Side-chain changes in a nanobody against a Klebsiella oxytoca DUF1307 protein

The target is a DUF1307 domain-containing protein from Klebsiella oxytoca. Its site combines helices, strands and loops, with many aliphatic side chains among polar and charged ones.

Target sequence: MRSTARLKPLFVALFLCASLASCDKNEDKTFVQKIAESDAPEQHQTFTNNLNGVDVKITYYYKGDVVLRQTAENTLPYDVLAAKNKEHARMIIEQIAGAYRETEGVSDVIEYFDDRASEHMTIDFSKAKISELCKLPGINITDCSGKYLSMARSERLILKDGFKAVE

Starting nanobody (VHH) sequence: QVQLVETGGGLVQPGGSLRLSCTASGYPIDSAPMNWVRQAPGKGLEWLSGITAGEGKTYYVDSVKGRFTISRDNAKNTLYLQMNSLQPDDTAVYFCARTDVGLGGQLSTYWGQGTQVTVSS

Folding the sequences together gives this model.
Amino acid sequence: MRSTARLKPLFVALFLCASLASCDKNEDKTFVQKIAESDAPEQHQTFTNNLNGVDVKITYYYKGDVVLRQTAENTLPYDVLAAKNKEHARMIIEQIAGAYRETEGVSDVIEYFDDRASEHMTIDFSKAKISELCKLPGINITDCSGKYLSMARSERLILKDGFKAVE
Amino acid sequence: QVQLVETGGGLVQPGGSLRLSCTASGYPIDSAPMNWVRQAPGKGLEWLSGITAGEGKTYYVDSVKGRFTISRDNAKNTLYLQMNSLQPDDTAVYFCARTDVGLGGQLSTYWGQGTQVTVSS
Repeated sequence: MRSTARLKPLFVALFLCASLASCDKNEDKTFVQKIAESDAPEQHQTFTNNLNGVDVKITYYYKGDVVLRQTAENTLPYDVLAAKNKEHARMIIEQIAGAYRETEGVSDVIEYFDDRASEHMTIDFSKAKISELCKLPGINITDCSGKYLSMARSERLILKDGFKAVE
Repeated sequence: QVQLVETGGGLVQPGGSLRLSCTASGYPIDSAPMNWVRQAPGKGLEWLSGITAGEGKTYYVDSVKGRFTISRDNAKNTLYLQMNSLQPDDTAVYFCARTDVGLGGQLSTYWGQGTQVTVSS
């Protein structure tokens, strides 16, 4: 199996809080936290792809243009990993997952079956810092100084990377 | 653009040793997990060993533990596999692989073109 260039990062230029000067000690919530608590309806959108034999389903949860959470549901056949069995697959996958699980706002739950692993990852942007996400191995984010993830920009980039919208 | 190039294969007698090299371009070698995988003639791929990003924790399948050693040299951007006590069953094409994780946990694997190791009298 041969793979070439990295997938482009889903994070792009972020929209800064226009009222930065309004923050004081009584209002120490982040911009994402304030949007999460608003009365705006929460929406979601899901995208799927098959990347070198890995089935990937990514869902964004957002209010307006602000992504609040992102999930990934990945199906990883052991033969795509060159793993003979569950024990070998665990050794390969756990090389990656440990750093993710140690990052605030990120969870990564993996279930191992006879011939495949099922991975469920969540990024909670009310807790995670984009600058810390940029430090994770294999994460390629082009704007590590942003305060939130734009839904519109994320959709453009993920479609450009060959994902298909579902629903 | 990520590229991986394996070198160092060849013909060796049983009990002999070889050191394989995998030179990476397009990224620092210690920024992602790296693995060695082989494919014997007519067989499927077999994962052998891995080294994690950063701290460099190492992992081996039982069949090579104690005989093979994975390592890297960050200054040369190169991954190594030292193979000792080689046997005819170790005959295969050897690949280095980078496991990459995109946003949201998606997994991608980059492979080199491979280098042939032949263990024969």

Residues are numbered sequentially along each chain, without an antibody numbering scheme. All structures and effects on binding here come from computation rather than experiment. Each round makes one change to the template, meaning the best design so far.

At the start, the binder's framework lies against target Ala82, Lys84 and the helix carrying His88, Met91 and Ile92. Two binding loops, CDR1 and CDR2, meet target Gln95, while CDR3 reaches residues including target Ile96, Leu51 and Val54.

1. Problem: What happens on changing CDR3 glutamine 106 to leucine? Solution: Predicted affinity is lower, and the template stays. Gln106 rests against target Leu51, seemingly a suitable neighbor for leucine. The variant has no reliable modelled pose, however, so its contacts cannot explain the loss.

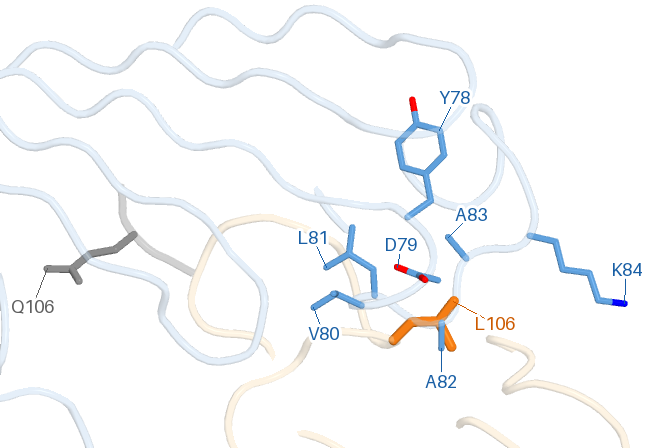
Glutamine 106 to leucine, overlaid on the earlier pose near target Tyr78 through Lys84, with the old side chain gray, the new one orange and target residues blue. In every panel, a dashed line is a polar contact in that particular model; only those that persist from model to model count as bonds in the text.

2. Problem: How does changing CDR3 leucine 103 to serine affect the design? Solution: It is predicted to bind more weakly, so leucine remains. Leu103 lies against target Ile123, a hydrophobic contact that small, polar serine may fail to replace. This is only an inference, since the variant's placement is uncertain.

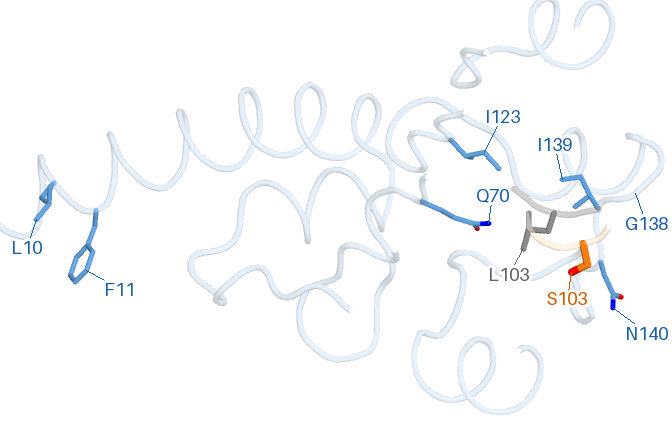
Leucine 103 to serine, with target Gln70, Ile123 and Gly138 through Asn140.

3. Problem: What follows from changing CDR3 threonine 109 to serine? Solution: The change is predicted to be damaging and is dropped. Serine lacks threonine's methyl group, but Thr109 has no consistent target contact and the variant cannot be placed dependably, leaving the cause unclear.

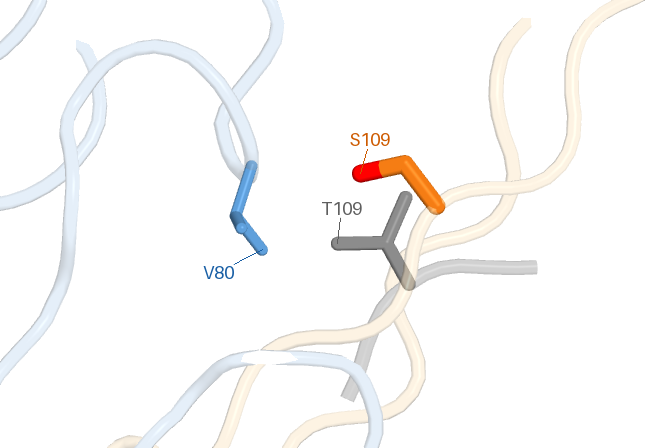
Threonine 109 to serine, with target Val80.

4. Problem: In CDR1, what is the effect of changing asparagine 35 to histidine? Solution: The variant is a poorer predicted binder, and asparagine stays. Asn35 hydrogen-bonds to target Gln95. A bulkier ring may not reproduce that geometry, though there is no trustworthy pose to check.

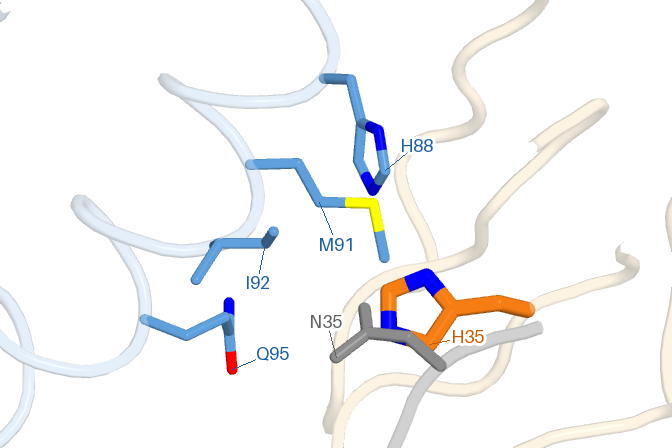
Asparagine 35 to histidine, with target His88, Met91, Ile92 and Gln95.

5. Problem: What happens on changing CDR3 glycine 104 to tyrosine? Solution: Predicted affinity is far higher, and this variant becomes the template. Gly104 only grazes target Gln70, Ala72 and Asn74. Tyr104 nestles against target Ile58, Asn140, Ile158, Asp161 and Phe163, hydrogen-bonding to Asn140 and Asp161. Its ring appears to suit the hydrophobic walls of this pocket, and its hydroxyl the polar partners. The pose also shifts: binder Leu103 gains a backbone hydrogen bond with target Asn140, and binder Val101 meets target Pro137 while losing its hydrogen bond to target Tyr100. Binder Asp62 moves near target Glu87, a potentially repulsive pairing.

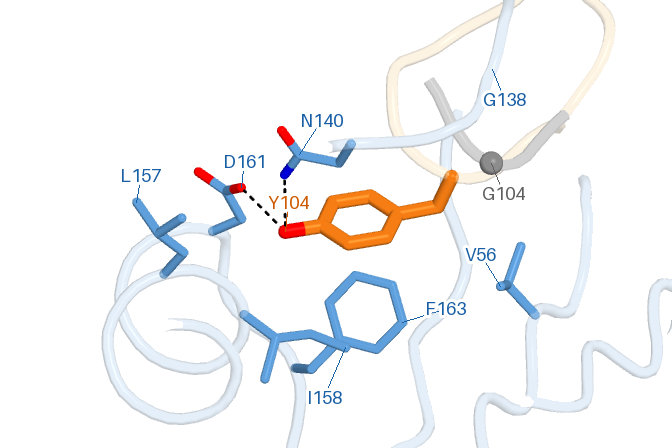
Glycine 104 to tyrosine, with the earlier binder overlaid on the new pose near target Asn140, Ile158, Asp161 and Phe163.

6. Problem: How does the binder fare on changing tyrosine 104 to histidine? Solution: It is predicted to bind much more weakly, so Tyr104 is kept. Histidine touches the same target residues plus Leu51 and still hydrogen-bonds to Asp161, but no longer to Asn140. Although binder Thr109 gains contact with target Leu81, the framework loses its backbone bond with target Ala82 and contacts with His88 and Ile92. The shorter ring may be unable to satisfy the pocket while the framework stays seated.

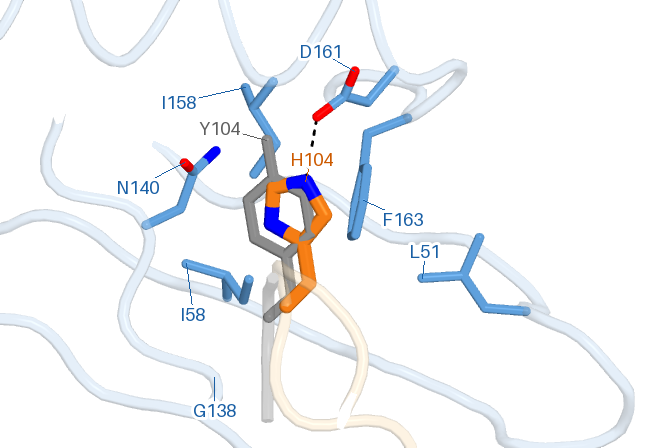
Tyrosine 104 to histidine, with target Leu51, Ile58, Asn140, Ile158, Asp161 and Phe163.

7. Problem: What comes of changing CDR2 glycine 50 to alanine? Solution: This is predicted to be very damaging, and glycine stays. Either residue only brushes target Gln95, but with alanine, binder Asn35 loses its hydrogen bond to that glutamine. Binder Trp47 also loses its backbone bond with target Ala82, while replacing binder Val61 against target His88. The added methyl may disturb neighboring binder residues.

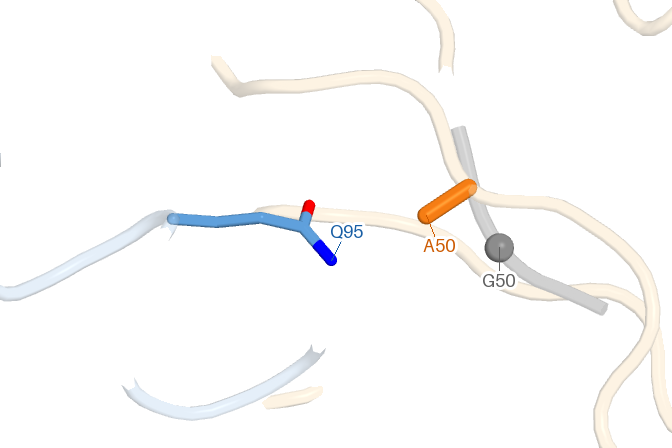
Glycine 50 to alanine, with target Gln95.

8. Problem: What is the effect of changing CDR3 threonine 99 to leucine? Solution: The variant is predicted to bind more tightly and becomes the template. Thr99 scarcely reaches target Ile92 and Ile96, whereas Leu99 sits against both and against target Gln95. A longer, nonpolar side chain probably fills the space beside this helix more completely.

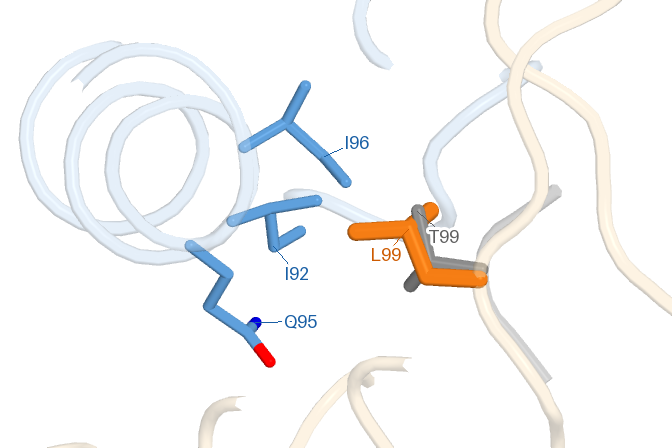
Threonine 99 to leucine, with target Ile92, Gln95 and Ile96.

9. Problem: On the present template, what follows from changing leucine 103 to serine? Solution: Predicted affinity is about the same, and the template is unchanged. Both residues touch target Asn140 and share a backbone hydrogen bond with it, although binder Leu99 loses contact with target Ile96 in the variant. The contrast with round 2 may reflect the shifted pose, in which position 103 seems to work mainly through its backbone.

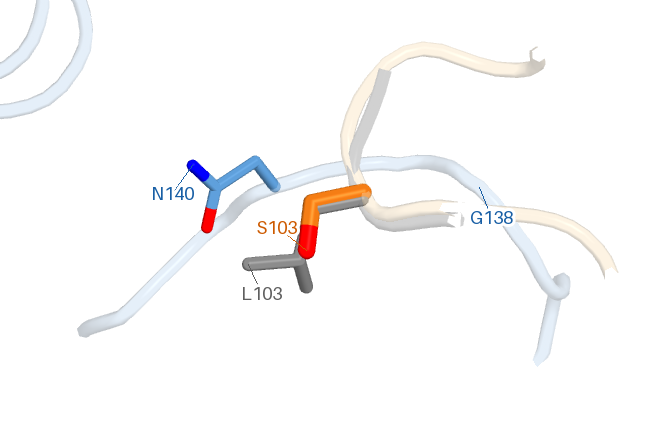
Leucine 103 to serine, with target Gly138 and Asn140.

10. Problem: What happens on changing CDR3 tyrosine 104 to arginine? Solution: The result is a far poorer predicted binder, so tyrosine remains. Arg104 forms a salt bridge with target Asp161 and still touches Ile58 and Ile158, but loses Asn140 and Phe163. Despite new contacts from binder Leu103 and Leu107, binder Leu99 no longer sits against the target helix. Pairing charges apparently cannot make up for the fit of the tyrosine ring.

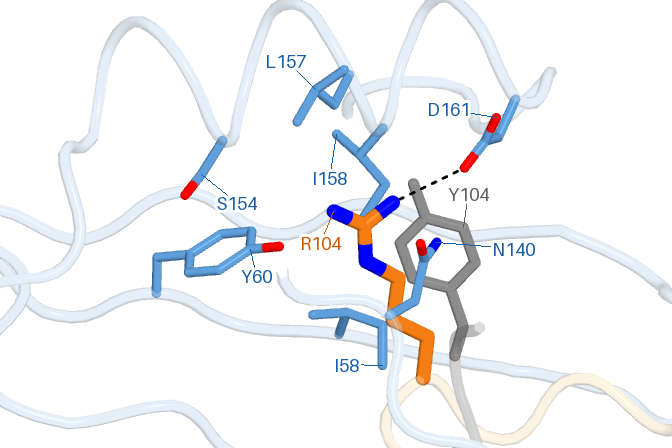
Tyrosine 104 to arginine, with target Ile58, Asn140, Ile158 and Asp161.

11. Problem: With Leu99 in the binder, what comes of changing glycine 50 to alanine? Solution: Predicted affinity is lower, and the change is discarded. Contact with target Gln95 remains marginal. Binder Glu46 gives up its salt bridge with target Lys84 and meets target His88 instead. Binder Trp47 still hydrogen-bonds to target Ala82, but no longer backbone to backbone. Both alanine variants lose that pairing, suggesting that glycine helps the framework sit closely.

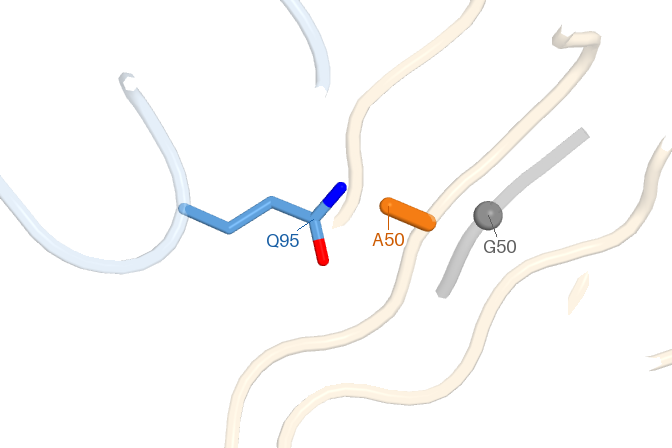
Glycine 50 to alanine, beside target Gln95.

12. Problem: How does changing CDR3 leucine 103 to glycine affect the design? Solution: The change is predicted to be tolerated, with no clear gain, so leucine stays. Gly103 no longer nestles against target Asn140 but keeps the backbone hydrogen bond, supporting the idea that this side chain matters little in the current pose. The salt bridge from binder Glu46 to target Lys84 also disappears, so it may be dispensable.

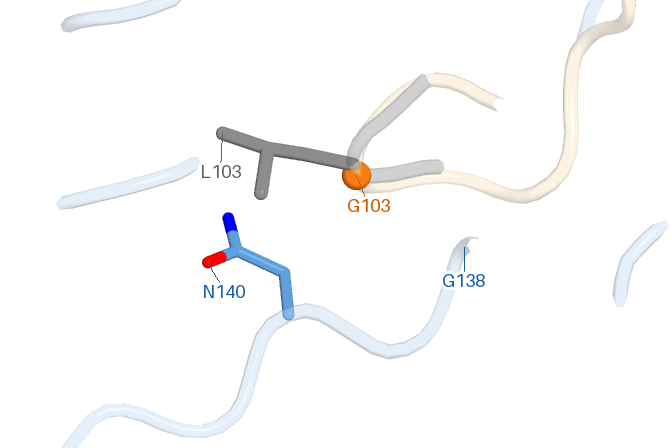
Leucine 103 to glycine, with target Gly138 and Asn140.

13. Problem: What follows from changing CDR3 threonine 109 to phenylalanine? Solution: This is predicted to be advantageous, and Phe109 joins the template. Where threonine has no consistent partner, phenylalanine lies against target Leu81. Binder Trp47 also gains contact with target His88. The large nonpolar ring probably covers hydrophobic surface that threonine does not reliably reach.

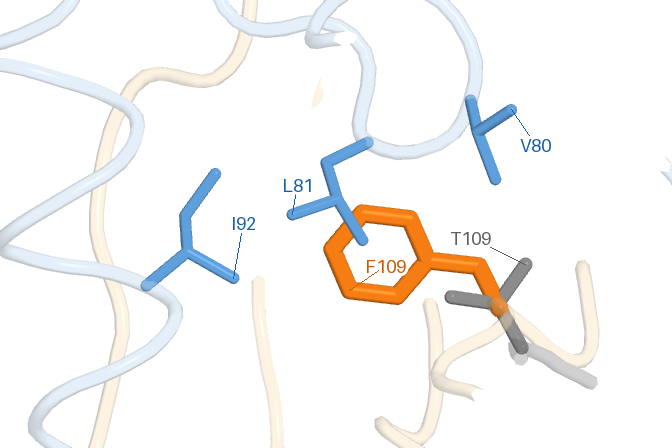
Threonine 109 to phenylalanine, with target Val80, Leu81 and Ile92.

14. Problem: What is the effect of changing CDR3 leucine 103 to histidine? Solution: The variant is predicted to bind about as tightly and is not carried forward. Like leucine, histidine touches target Asn140 and pairs with its backbone, an interaction that seems to accept quite different side chains.

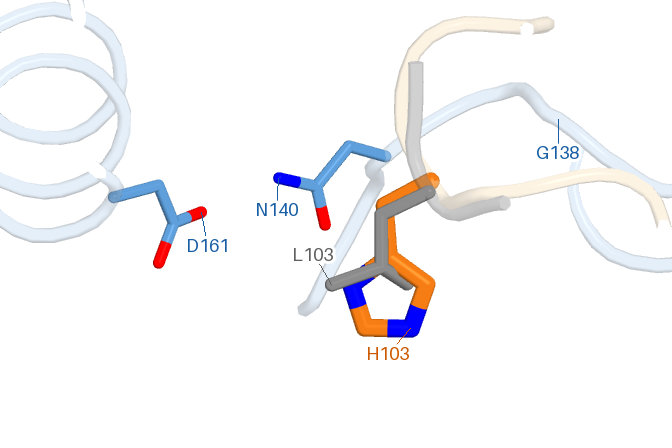
Leucine 103 to histidine, with target Gly138, Asn140 and Asp161.

15. Problem: How does the binder fare on changing CDR3 leucine 107 to tyrosine? Solution: Predicted affinity is essentially unchanged, and Leu107 stays. Both residues contact target Leu76 and Ile96, with tyrosine exchanging target Leu81 for Ile93. The backbones of binder Tyr104 and Gly105 gain hydrogen bonds to target Asn74, without net benefit. One hydrophobic contact may simply stand in for another.

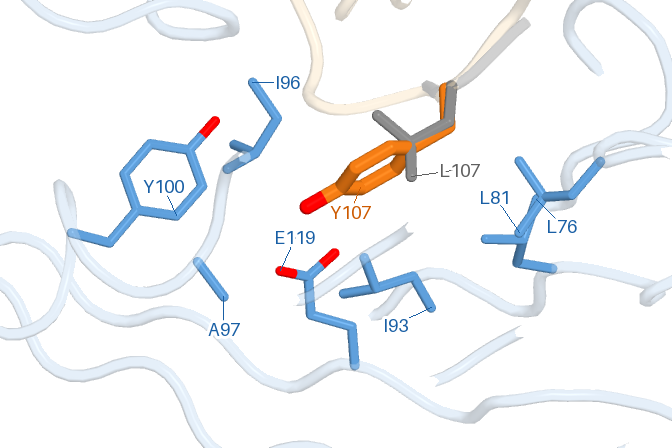
Leucine 107 to tyrosine, with target Leu76, Leu81, Ile93 and Ile96.

16. Problem: What happens on changing CDR2 threonine 52 to tyrosine? Solution: The variant is a comparable predicted binder, so the template stands. Thr52 touches target Gln95, and tyrosine adds contact with target Glu94 and a hydrogen bond to its backbone. Binder Val37 and Leu107 gain contacts too, but binder Tyr59 loses its hold on target Gln95, which may offset the gains.

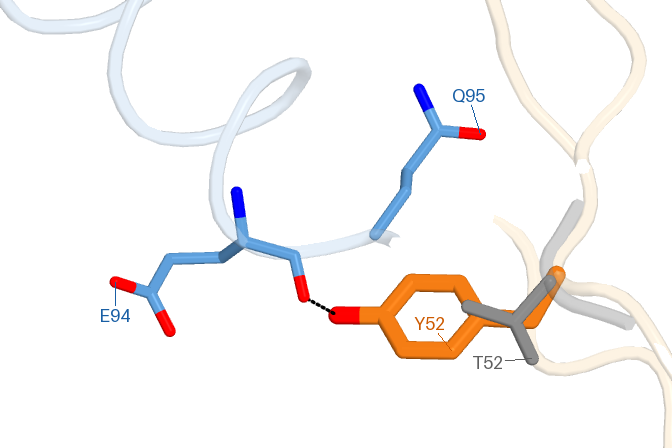
Threonine 52 to tyrosine, with target Glu94 and Gln95.

17. Problem: What comes of changing CDR3 glutamine 106 to tryptophan? Solution: The design is predicted to bind more weakly, and glutamine is retained. Tryptophan keeps the contacts with target Leu51 and Val54 and adds Asn52. However, the backbone bond between binder Leu103 and target Asn140 disappears, while one forms between binder Tyr104 and target Gly138. The bulky ring may rearrange the loop unfavorably, though leucine's result in round 1 suggests that size is not the whole explanation.

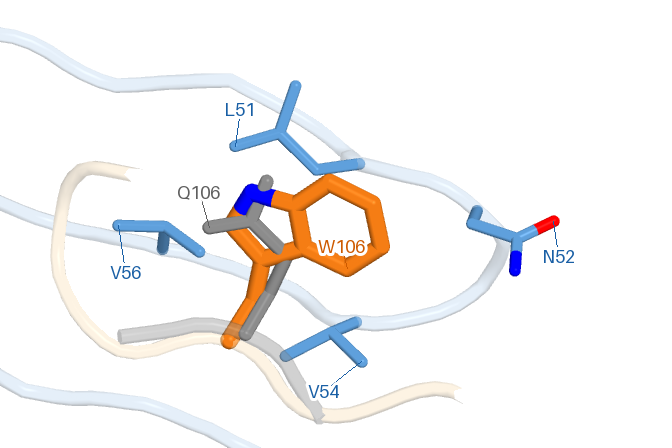
Glutamine 106 to tryptophan, with target Leu51, Asn52, Val54 and Val56.

18. Problem: What follows from changing CDR1 asparagine 35 to leucine? Solution: Predicted affinity is far lower, so Asn35 stays. Leucine is similar in size, but its side chain cannot hydrogen-bond and hardly reaches target Gln95. Binder Trp47, Tyr59 and Leu99 also lose packing against target Ala82, Met91 and Gln95, respectively. Together with round 4, this suggests that the position needs a compact amide.

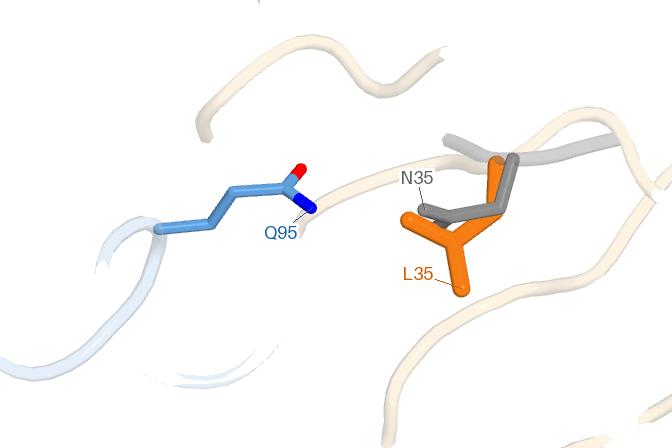
Asparagine 35 to leucine, with target Gln95.

The best design overall is the template from round 13, a far better predicted binder than the start, with a confidently modelled interface. It carries glycine 104 to tyrosine, threonine 99 to leucine and threonine 109 to phenylalanine.

Final sequence: QVQLVETGGGLVQPGGSLRLSCTASGYPIDSAPMNWVRQAPGKGLEWLSGITAGEGKTYYVDSVKGRFTISRDNAKNTLYLQMNSLQPDDTAVYFCARLDVGLYGQLSFYWGQGTQVTVSS

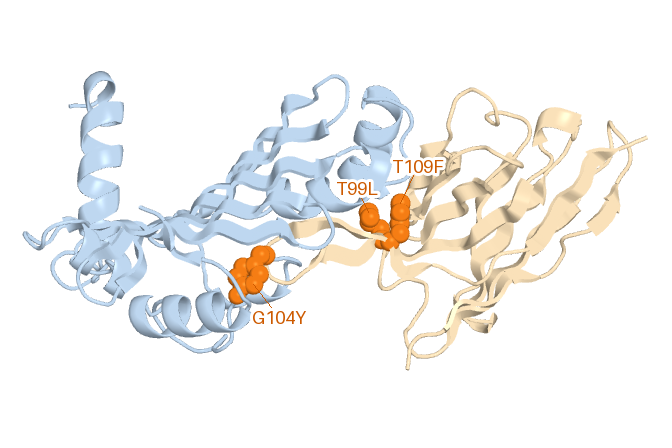
The whole final complex, with the target pale blue, the binder pale orange and the changed side chains Leu99, Tyr104 and Phe109 as orange spheres.

Against this target, the predictions favor tyrosine at binder position 104 above all, with its ring among target Ile58, Ile158 and Phe163 and hydrogen bonds to Asn140 and Asp161. They also favor hydrophobic side chains with enough reach: binder Leu99 against target Ile92 and Ile96, and binder Phe109 against target Leu81. The preferred design keeps Asn35 for its hydrogen bond to target Gln95, Gln106 beside target Leu51 and Val54, and Gly50, which appears to preserve the backbone pairing of binder Trp47 with target Ala82.

With Tyr104 present, binder position 103 accepts serine, glycine or histidine, each retaining the backbone bond to target Asn140, and positions 52 and 107 accept tyrosine without gain. The predictions argue against histidine or arginine at 104, histidine or leucine at 35, alanine at 50, leucine or tryptophan at 106, and serine at 109.